# A minibinder against oxidized purine nucleoside triphosphate hydrolase

Our target is this hydrolase sequence from Negativicutes: MRDTSLVYLLDGAGRVLLGRKRRGMGVGKWNGFGGKIEPGETMRQCAARELREESGITVRPEDLDLAADLYFDQPSDGRWSHGGMVYFVRKWQGEPHLSEEMEPRWFSLDQLPYEEMWEADRIWLPQLLAGKQLRGTILFAPDGDHVIQSIFQEVHLDEKK

We start from a 63-residue minibinder: MVASLPGITVYFNIEEMTDEDDELALESIDSFFERFFPDDDSEEVKSLKEFFSEELVEKFAAR

Predicted starting complex, target first:
């Protein structure tokens, strides 16, 4: 599977924008916005493009703050194994609206809907929200949701074009 | 359970892991170092990899 982007908007008032997945893998779960990289674009360009497609929000690729370099490992079906670059963004244009893919909603950072998110998100997302930058792997069970193991390193990420 | 060394933390759910999961977890440790420390043959990296693999094997034996 091609590597993906994942974007979380932070409003500076203690909230994060999530989208409820409306179709496909993970339907009904809350997640950040993102998708698969396309030929000829950088991961930052992918993140900006997917965010606009899924929520209507416009960002400049350079305003994305790289927070994590993750690998999602699905050994029972290697087609689903992929890298994921996680970004925060604090500056954007437009307002979120419903798309075919996602239903956007603001959440307070202390009341995130972890019970309705991917199990792995409880492990890494709080660390990123606390200001850590991470790289690592998440090993999924064959059911595609439960986490067998995850390995993280706190790092200083320096992504340049 | 959490096993950690400077800057690296491993999380695993030992009570819900099957024997097949045990081997996948060991392979995933190797994959982590291959992906994020490519071509790094230093004794430091080798020692870290060995440490996490041994910690995991000890946890398997204890369950």
């Amino acid at each position: 599977m091609r590597d993906t982007s994942l974007v979380y908007l932070l409003d500076g008032a203690g909230r994060v924008l999530l989208g409820r997945k409306r179709r496909g893998m993970g339907v009904g779960k809350w997640n950040g916005f993102g998708g698969k990289i396309e030929p000829g674009e950088t991961m930052r360009q992918c993140a900006a493009r997917e965010l606009r497609e899924e929520s209507g929000i416009t960002v400049r690729p350079e305003d994305l703050d790289l927070a994590a370099d993750l690998y999602f490992d699905q050994p029972s079906d290697g087609r689903w194994s992929h890298g994921g670059m996680v970004y925060f963004v604090r500056k954007w244009q437009g307002e979120p609206h419903l798309s075919e893919e996602m239903e956007p909603r603001w959440f307070s950072l202390d009341q995130l809907p972890y019970e309705e998110m991917w199990e792995a998100d409880r492990i890494w997302l709080p660390q990123l929200l606390a200001g850590k930058q991470l790289r690592g792997t998440i090993l999924f069970a064959p059911d595609g949701d439960h986490v067998i193991q995850s390995i993280f390193q706190e790092v200083h990420l320096d992504e340049k074009k | 359970m959490v096993a950690s060394l400077p800057g690296i933390t491993v999380y695993f759910n030992i009570e819900e892991m099957t024997d097949e999961d045990d081997e996948l977890a060991l392979e995933s440790i190797d994959s982590f170092f291959e992906r994020f420390f490519p071509d790094d043959d230093s004794e430091e990296v080798k020692s870290l990899k060995e440490f996490f693999s041994e910690e995991l094997v000890e946890k398997f034996a204890a369950r």

The site is mostly β-sheet. The binder's second strand pairs with the target's backbone at S150 and F152, while its first helix lies across target residues including Y71, L139 and I151. Every structure here is computed, and every outcome is inferred from those models, with nothing measured. Mutations are always in the binder, and each variant is built on and compared with the best design so far.

## The first helix and the paired strand

We begin with D21→S, at a helix aspartate resting against target I148. Binding-wise, the variant is predicted to be unchanged. The shorter serine only grazes I148, so that contact probably contributes little. We keep the starting design.

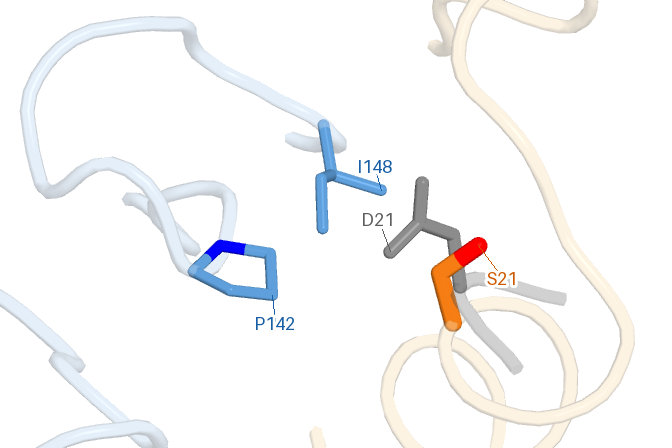
D21→S, with the old side chain in gray, the new one in orange, and target P142 and I148 in blue. Each close-up shows one of several predicted models, with close polar atoms joined by dashes; the text counts only contacts that most of the models share.

Next come V10→Q and A25→W. The strand's V10 sits against target Q149 and I151, and the helix backbone at A25 hydrogen-bonds to Q149. It would seem that the pair leaves predicted affinity lower. Q10 now hydrogen-bonds to Q149, while W25 loses the backbone bond and leans on target I148 and Q149. Either the polarity or the bulk could be responsible.

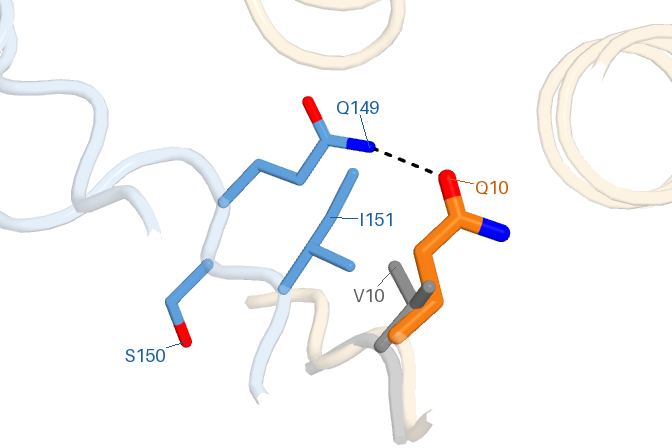
V10→Q beside target Q149, S150 and I151.

R35→K changes a helix arginine lying against target Y71. The prediction flags affinity as down. Lysine still reaches Y71, and binder E16 gains a hydrogen bond to target H146. Since the charge is conserved, arginine's broad, flat tip may simply suit the aromatic ring better.

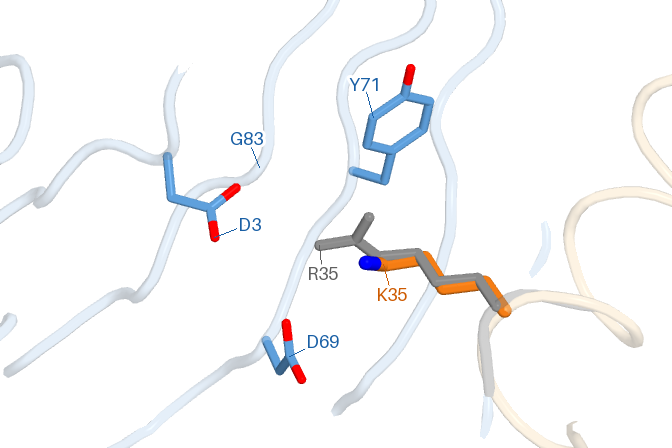
R35→K among target D3, D69, Y71 and G83.

Now A25→T accompanies R35→K, altering the residues that meet target Q149 and Y71. The computed binding call is a large loss. No reliable bound arrangement emerges, so we have no new contacts to read. The result is worse than with lysine alone, which suggests that branched threonine fits poorly where the helix approaches the sheet.

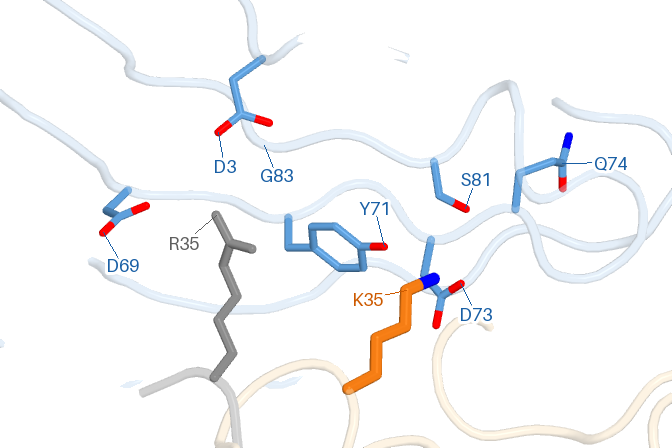
R35→K near target D69, Y71 and D73, with the variant laid onto the earlier design's pose.

On the strand, Y11→E replaces a ring touching target I123 and F152. Predicted binding shows no change from the best design so far. The ring's contacts vanish, but the backbone bond to target S150 survives, and binder E16 bonds to target H146. Apparently the backbone matters most here. Tyrosine stays for now.

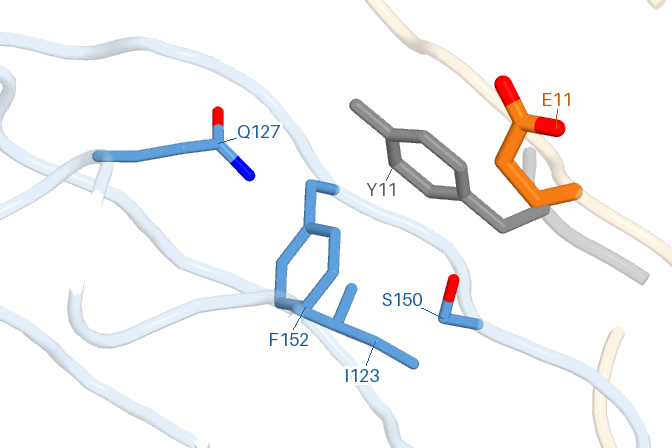
Y11→E with target I123, Q127, S150 and F152.

I29→M alters a helix residue in contact with target I151. In terms of modelled binding, the variant is level. Methionine keeps that contact, plausibly because either hydrophobic side chain will serve. Binder R35 gains a salt bridge to target D69 and binder V10 lets go of target Q149, with no evident net benefit.

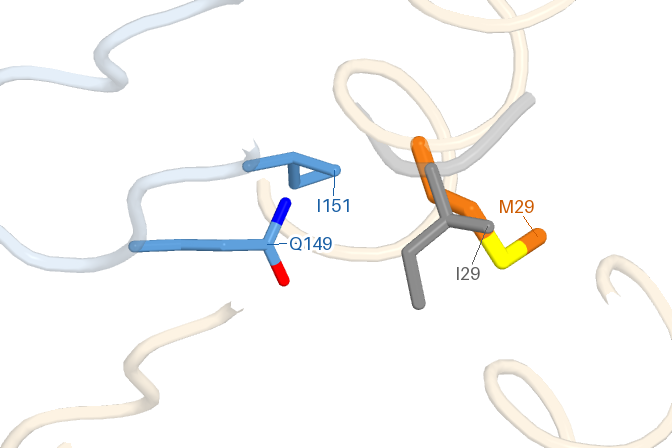
I29→M next to target Q149 and I151.

L24→A trims a helix leucine that meets P75 in a target loop. This appears to leave predicted affinity higher, and we carry it forward. Alanine still touches P75, and binder N13 now engages target I148 and the backbone of V147, while binder V10 and Y11 shed some packing. The binder may be settling a little differently, though the contacts offer no clear cause.

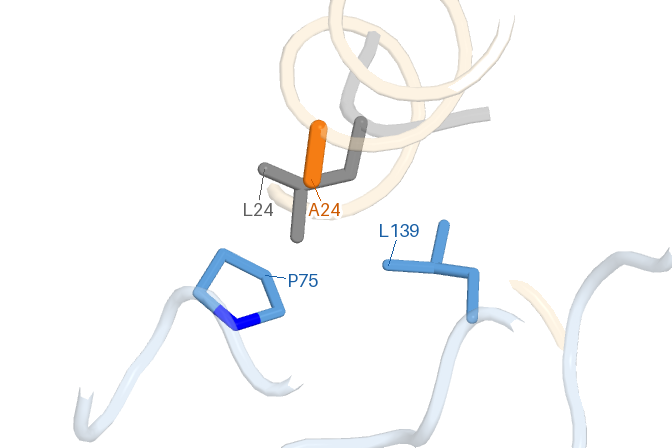
L24→A facing target P75 and L139.

## The aromatic positions and the strand's flanking loops

F36→M replaces a helix phenylalanine lying over target D69, R135 and G136. Here the predicted affinity is sharply down. The binder can no longer be placed with confidence. Glycine leaves room for a flat ring to lie close to the target's backbone, and flexible methionine probably cannot fill that space in the same way.

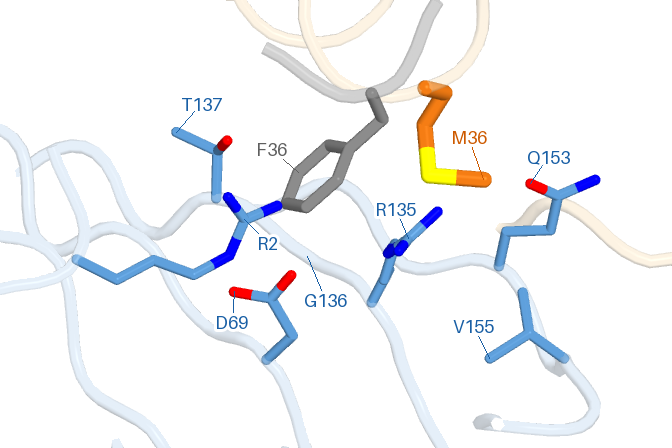
F36→M near target D69, R135, G136 and T137.

F12→S takes a ring off the strand, where it leans on target Q149. The modelled binding call is a gain, so serine joins A24 in the best design so far. S12 hydrogen-bonds to Q149, and a hydroxyl is plausibly a better partner for that amide. Binder V10 also regains Q149 and binder R35 reaches target R2, although the bond from binder N13 to target V147 disappears.

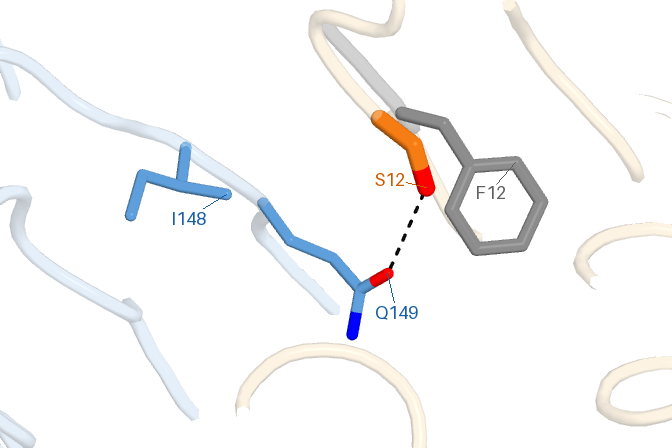
F12→S beside target I148 and Q149.

We now combine Y11→E with S31→K. By this point Y11 offers only its backbone bond to target S150, and S31, on the helix, has no steady partner. Predicted binding improves on the best design so far, and both mutations stay. E11 preserves the backbone bond, K31 forms a salt bridge with target D73, and binder R35 leaves the like-charged target R2. The new bridge is an attractive explanation, given that Y11→E was neutral earlier, but we have no variant with S31→K alone.

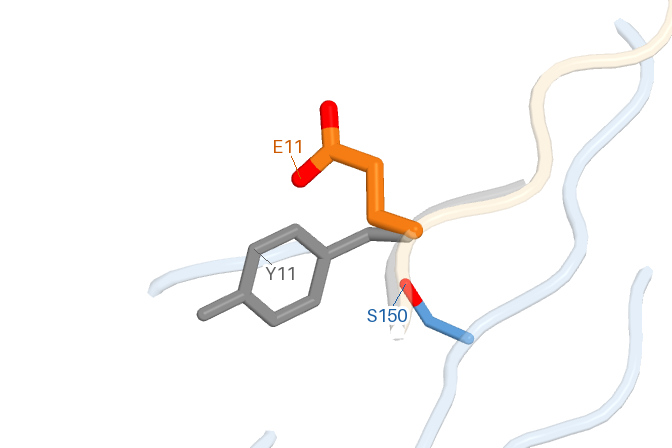
Y11→E opposite target S150.

P6→G and N13→D change the loops at either end of the strand. The backbone of P6 bonds to target Q153, while N13 bonds to target H146 and pairs with I148. For binding, the variant is predicted to be improved, and we adopt both. G6 hardly reaches Q153, and D13 holds I148 but loses H146. Binder E16 and I29 also lose contacts. The contacts do not explain this gain, and we cannot credit either mutation separately.

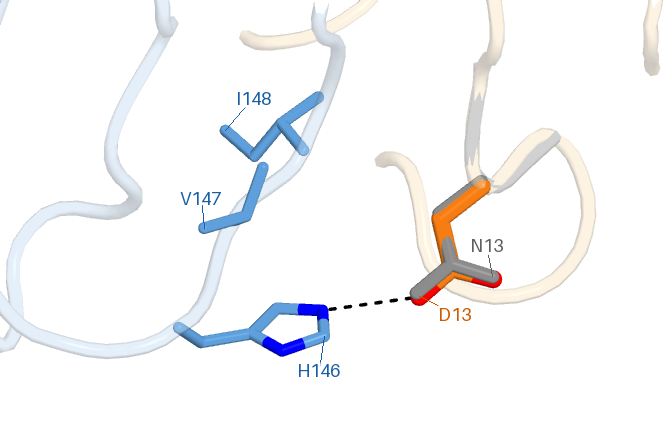
N13→D alongside target H146, V147 and I148.

Consider D13→H with F36→Q. The aspartate holds target I148, and the phenylalanine covers target D69, R135 and G136. The pair would seem to leave computed affinity lower. H13 spreads across target I123 and V147 through S150, while Q36 keeps R135 and hydrogen-bonds to target Q153. Meanwhile binder S12 loses its bond to target Q149, and binder M17 and F32 lose packing. The new contacts perhaps fail to repay these losses and the missing ring.

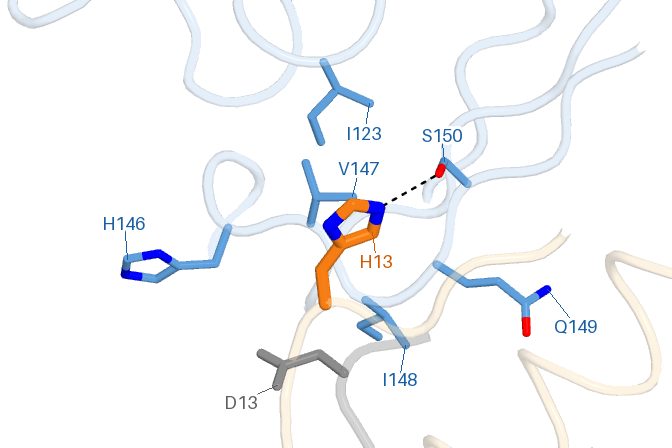
D13→H with target I123 and the stretch from H146 to S150.

G6→H adds a side chain where the loop only brushes target Q153. Predicted affinity comes out flat. Histidine makes scarcely any contact either, so this position probably lies too far out for the ring to help. We keep glycine.

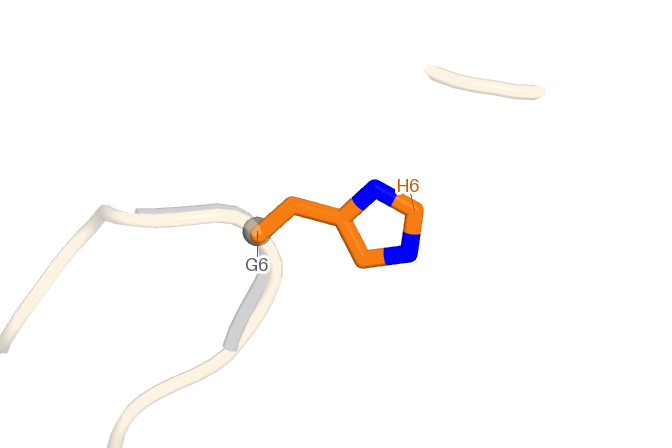
G6→H, with no target residue close enough to be drawn.

Next door, G7→T changes a glycine that skims target F152, Q153 and E154. The call on predicted binding is a loss. Threonine touches them just as lightly, and binder I29 regains target I151. The contacts show no obvious penalty, though a branched side chain may restrict the loop while offering nothing in return.

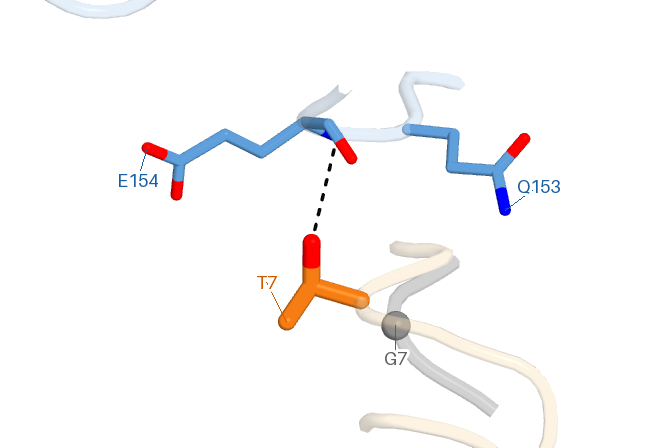
G7→T near target Q153 and E154.

## The helix face and the sheet edge

K31→R alters the salt bridge to target D73, and S53→T changes a second-helix residue with no lasting target contact. Against the best design so far, expected binding is no different. Arginine keeps the bridge and the packing, and T53 finds no steady partner. Either positive side chain seems able to serve D73.

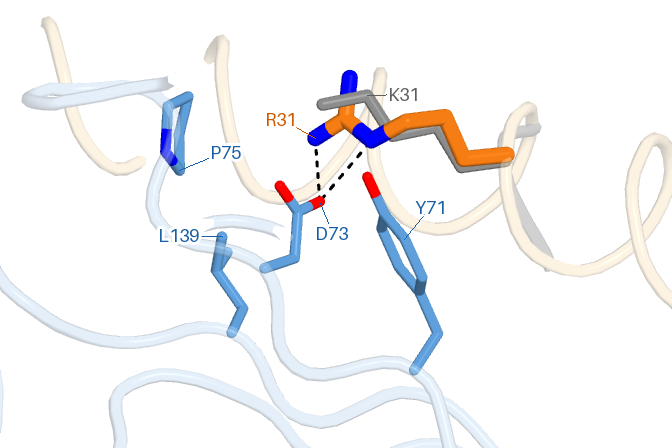
K31→R among target Y71, D73, P75 and L139.

G7→N now comes with K31→R, changing the glycine that skims the target's strand and the lysine paired with target D73. Binding-wise, the prediction is again unchanged. N7 hydrogen-bonds to target Q153 and the backbone of E154, and R31 holds D73, but binder R35 loses its bridge to target D69. These effects may cancel, or the new bonds may merely replace bonds to water. Neither mutation is kept.

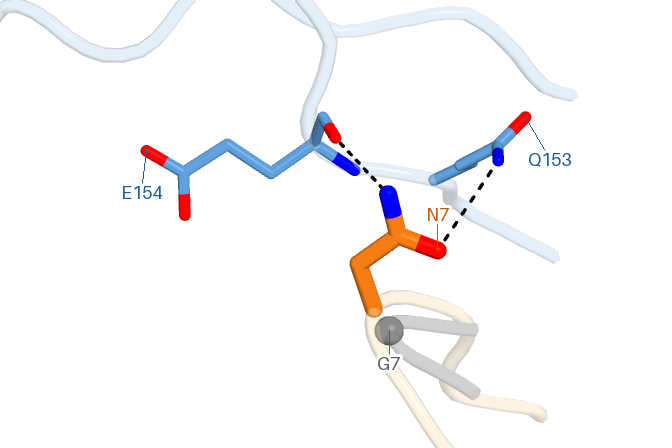
G7→N beside target Q153 and E154.

F36→T puts a small, branched residue in place of the ring over target D69, R135 and G136. It appears to leave modelled affinity far lower. The model finds no dependable placement for the binder. As with methionine and glutamine, the likely difficulty is the loss of a broad, flat surface against the sheet.

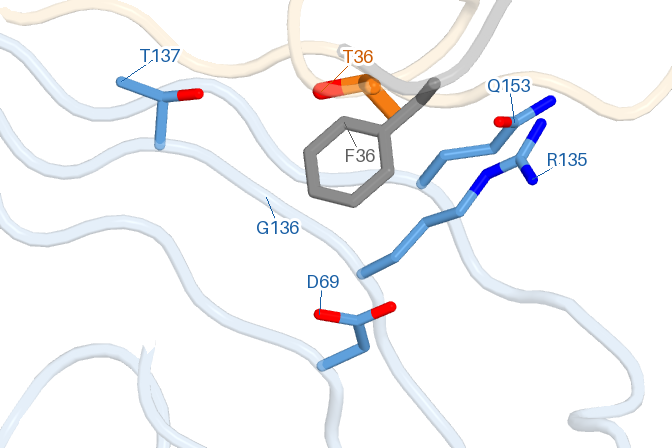
F36→T near target D69, R135 and G136, with the variant laid onto the earlier design's pose.

V2→I and A24→L change a first-strand valine with no steady target contact and the alanine that now rests on target L139. Computed affinity registers as flat, so neither is adopted. I2 remains uninvolved, L24 touches both P75 and L139, and binder I29 recovers target I151. Leucine is tolerated here, so alanine's earlier advantage probably depends on the surrounding sequence.

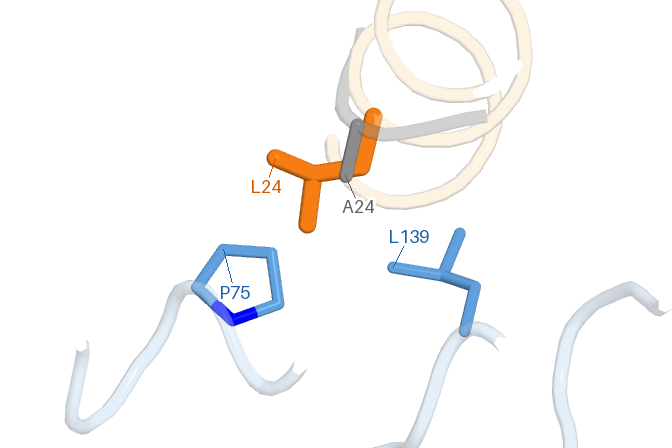
A24→L facing target P75 and L139.

V10→S and A24→V alter the strand valine against target Q149 and I151 and the helix alanine against target L139. The predicted binding call is a large loss. S10 retains only I151, V24 reaches target P75 as well as L139, and binder D21 slips off target I148. Both variants with a polar residue at position 10 fare badly, which hints at a need for hydrophobic packing. However, each carries a second mutation, and valine is also less comfortable in a helix than alanine.

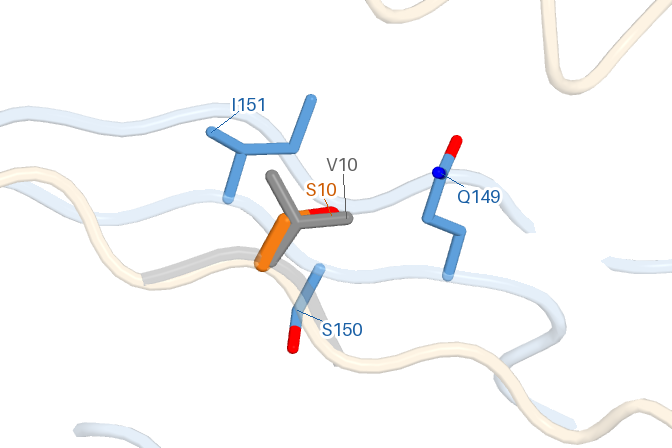
V10→S beside target Q149, S150 and I151.

## The whole interface

The best design overall is the one reached with P6→G and N13→D, which also carries Y11→E, F12→S, L24→A and S31→K. It is predicted to bind far better than the start, with a confidently modelled interface.

Here is its sequence: MVASLGGITVESDIEEMTDEDDEAALESIDKFFERFFPDDDSEEVKSLKEFFSEELVEKFAAR

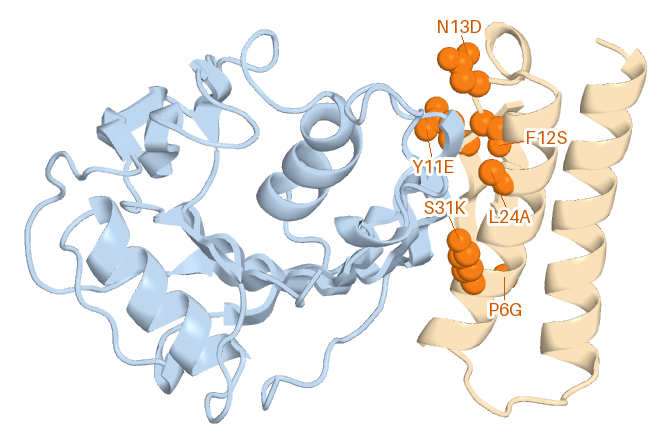
The final complex, with the target in pale blue, the binder in pale orange, and side chains that differ from the start as orange spheres.

So what does this target want? The predictions favor a binder that extends its sheet, with backbone bonds from positions 9, 11 and 13 to target F152, S150 and I148. Along that strand, they favor a small hydrogen-bonding residue at 12 for target Q149, and probably a hydrophobic one at 10 for target I151. Position 11 can do without a ring.

On the binder's helix, the clearest preference is for phenylalanine at 36 over target G136, beside F32, which shares that surface but is never varied. The models also favor arginine at 35 against target Y71 and, apparently, either lysine or arginine at 31 for target D73. Alanine suits positions 24 and 25, although 24 can accept leucine in some settings.

The predictions argue against replacing the ring at 36, swapping arginine for lysine at 35, or putting threonine at 7. More tentatively, because the evidence comes from paired mutations, they discourage polarity at 10 and larger side chains at 25. They also give little reason to chase contacts for their own sake, since several variants add hydrogen bonds or packing with no gain in predicted binding.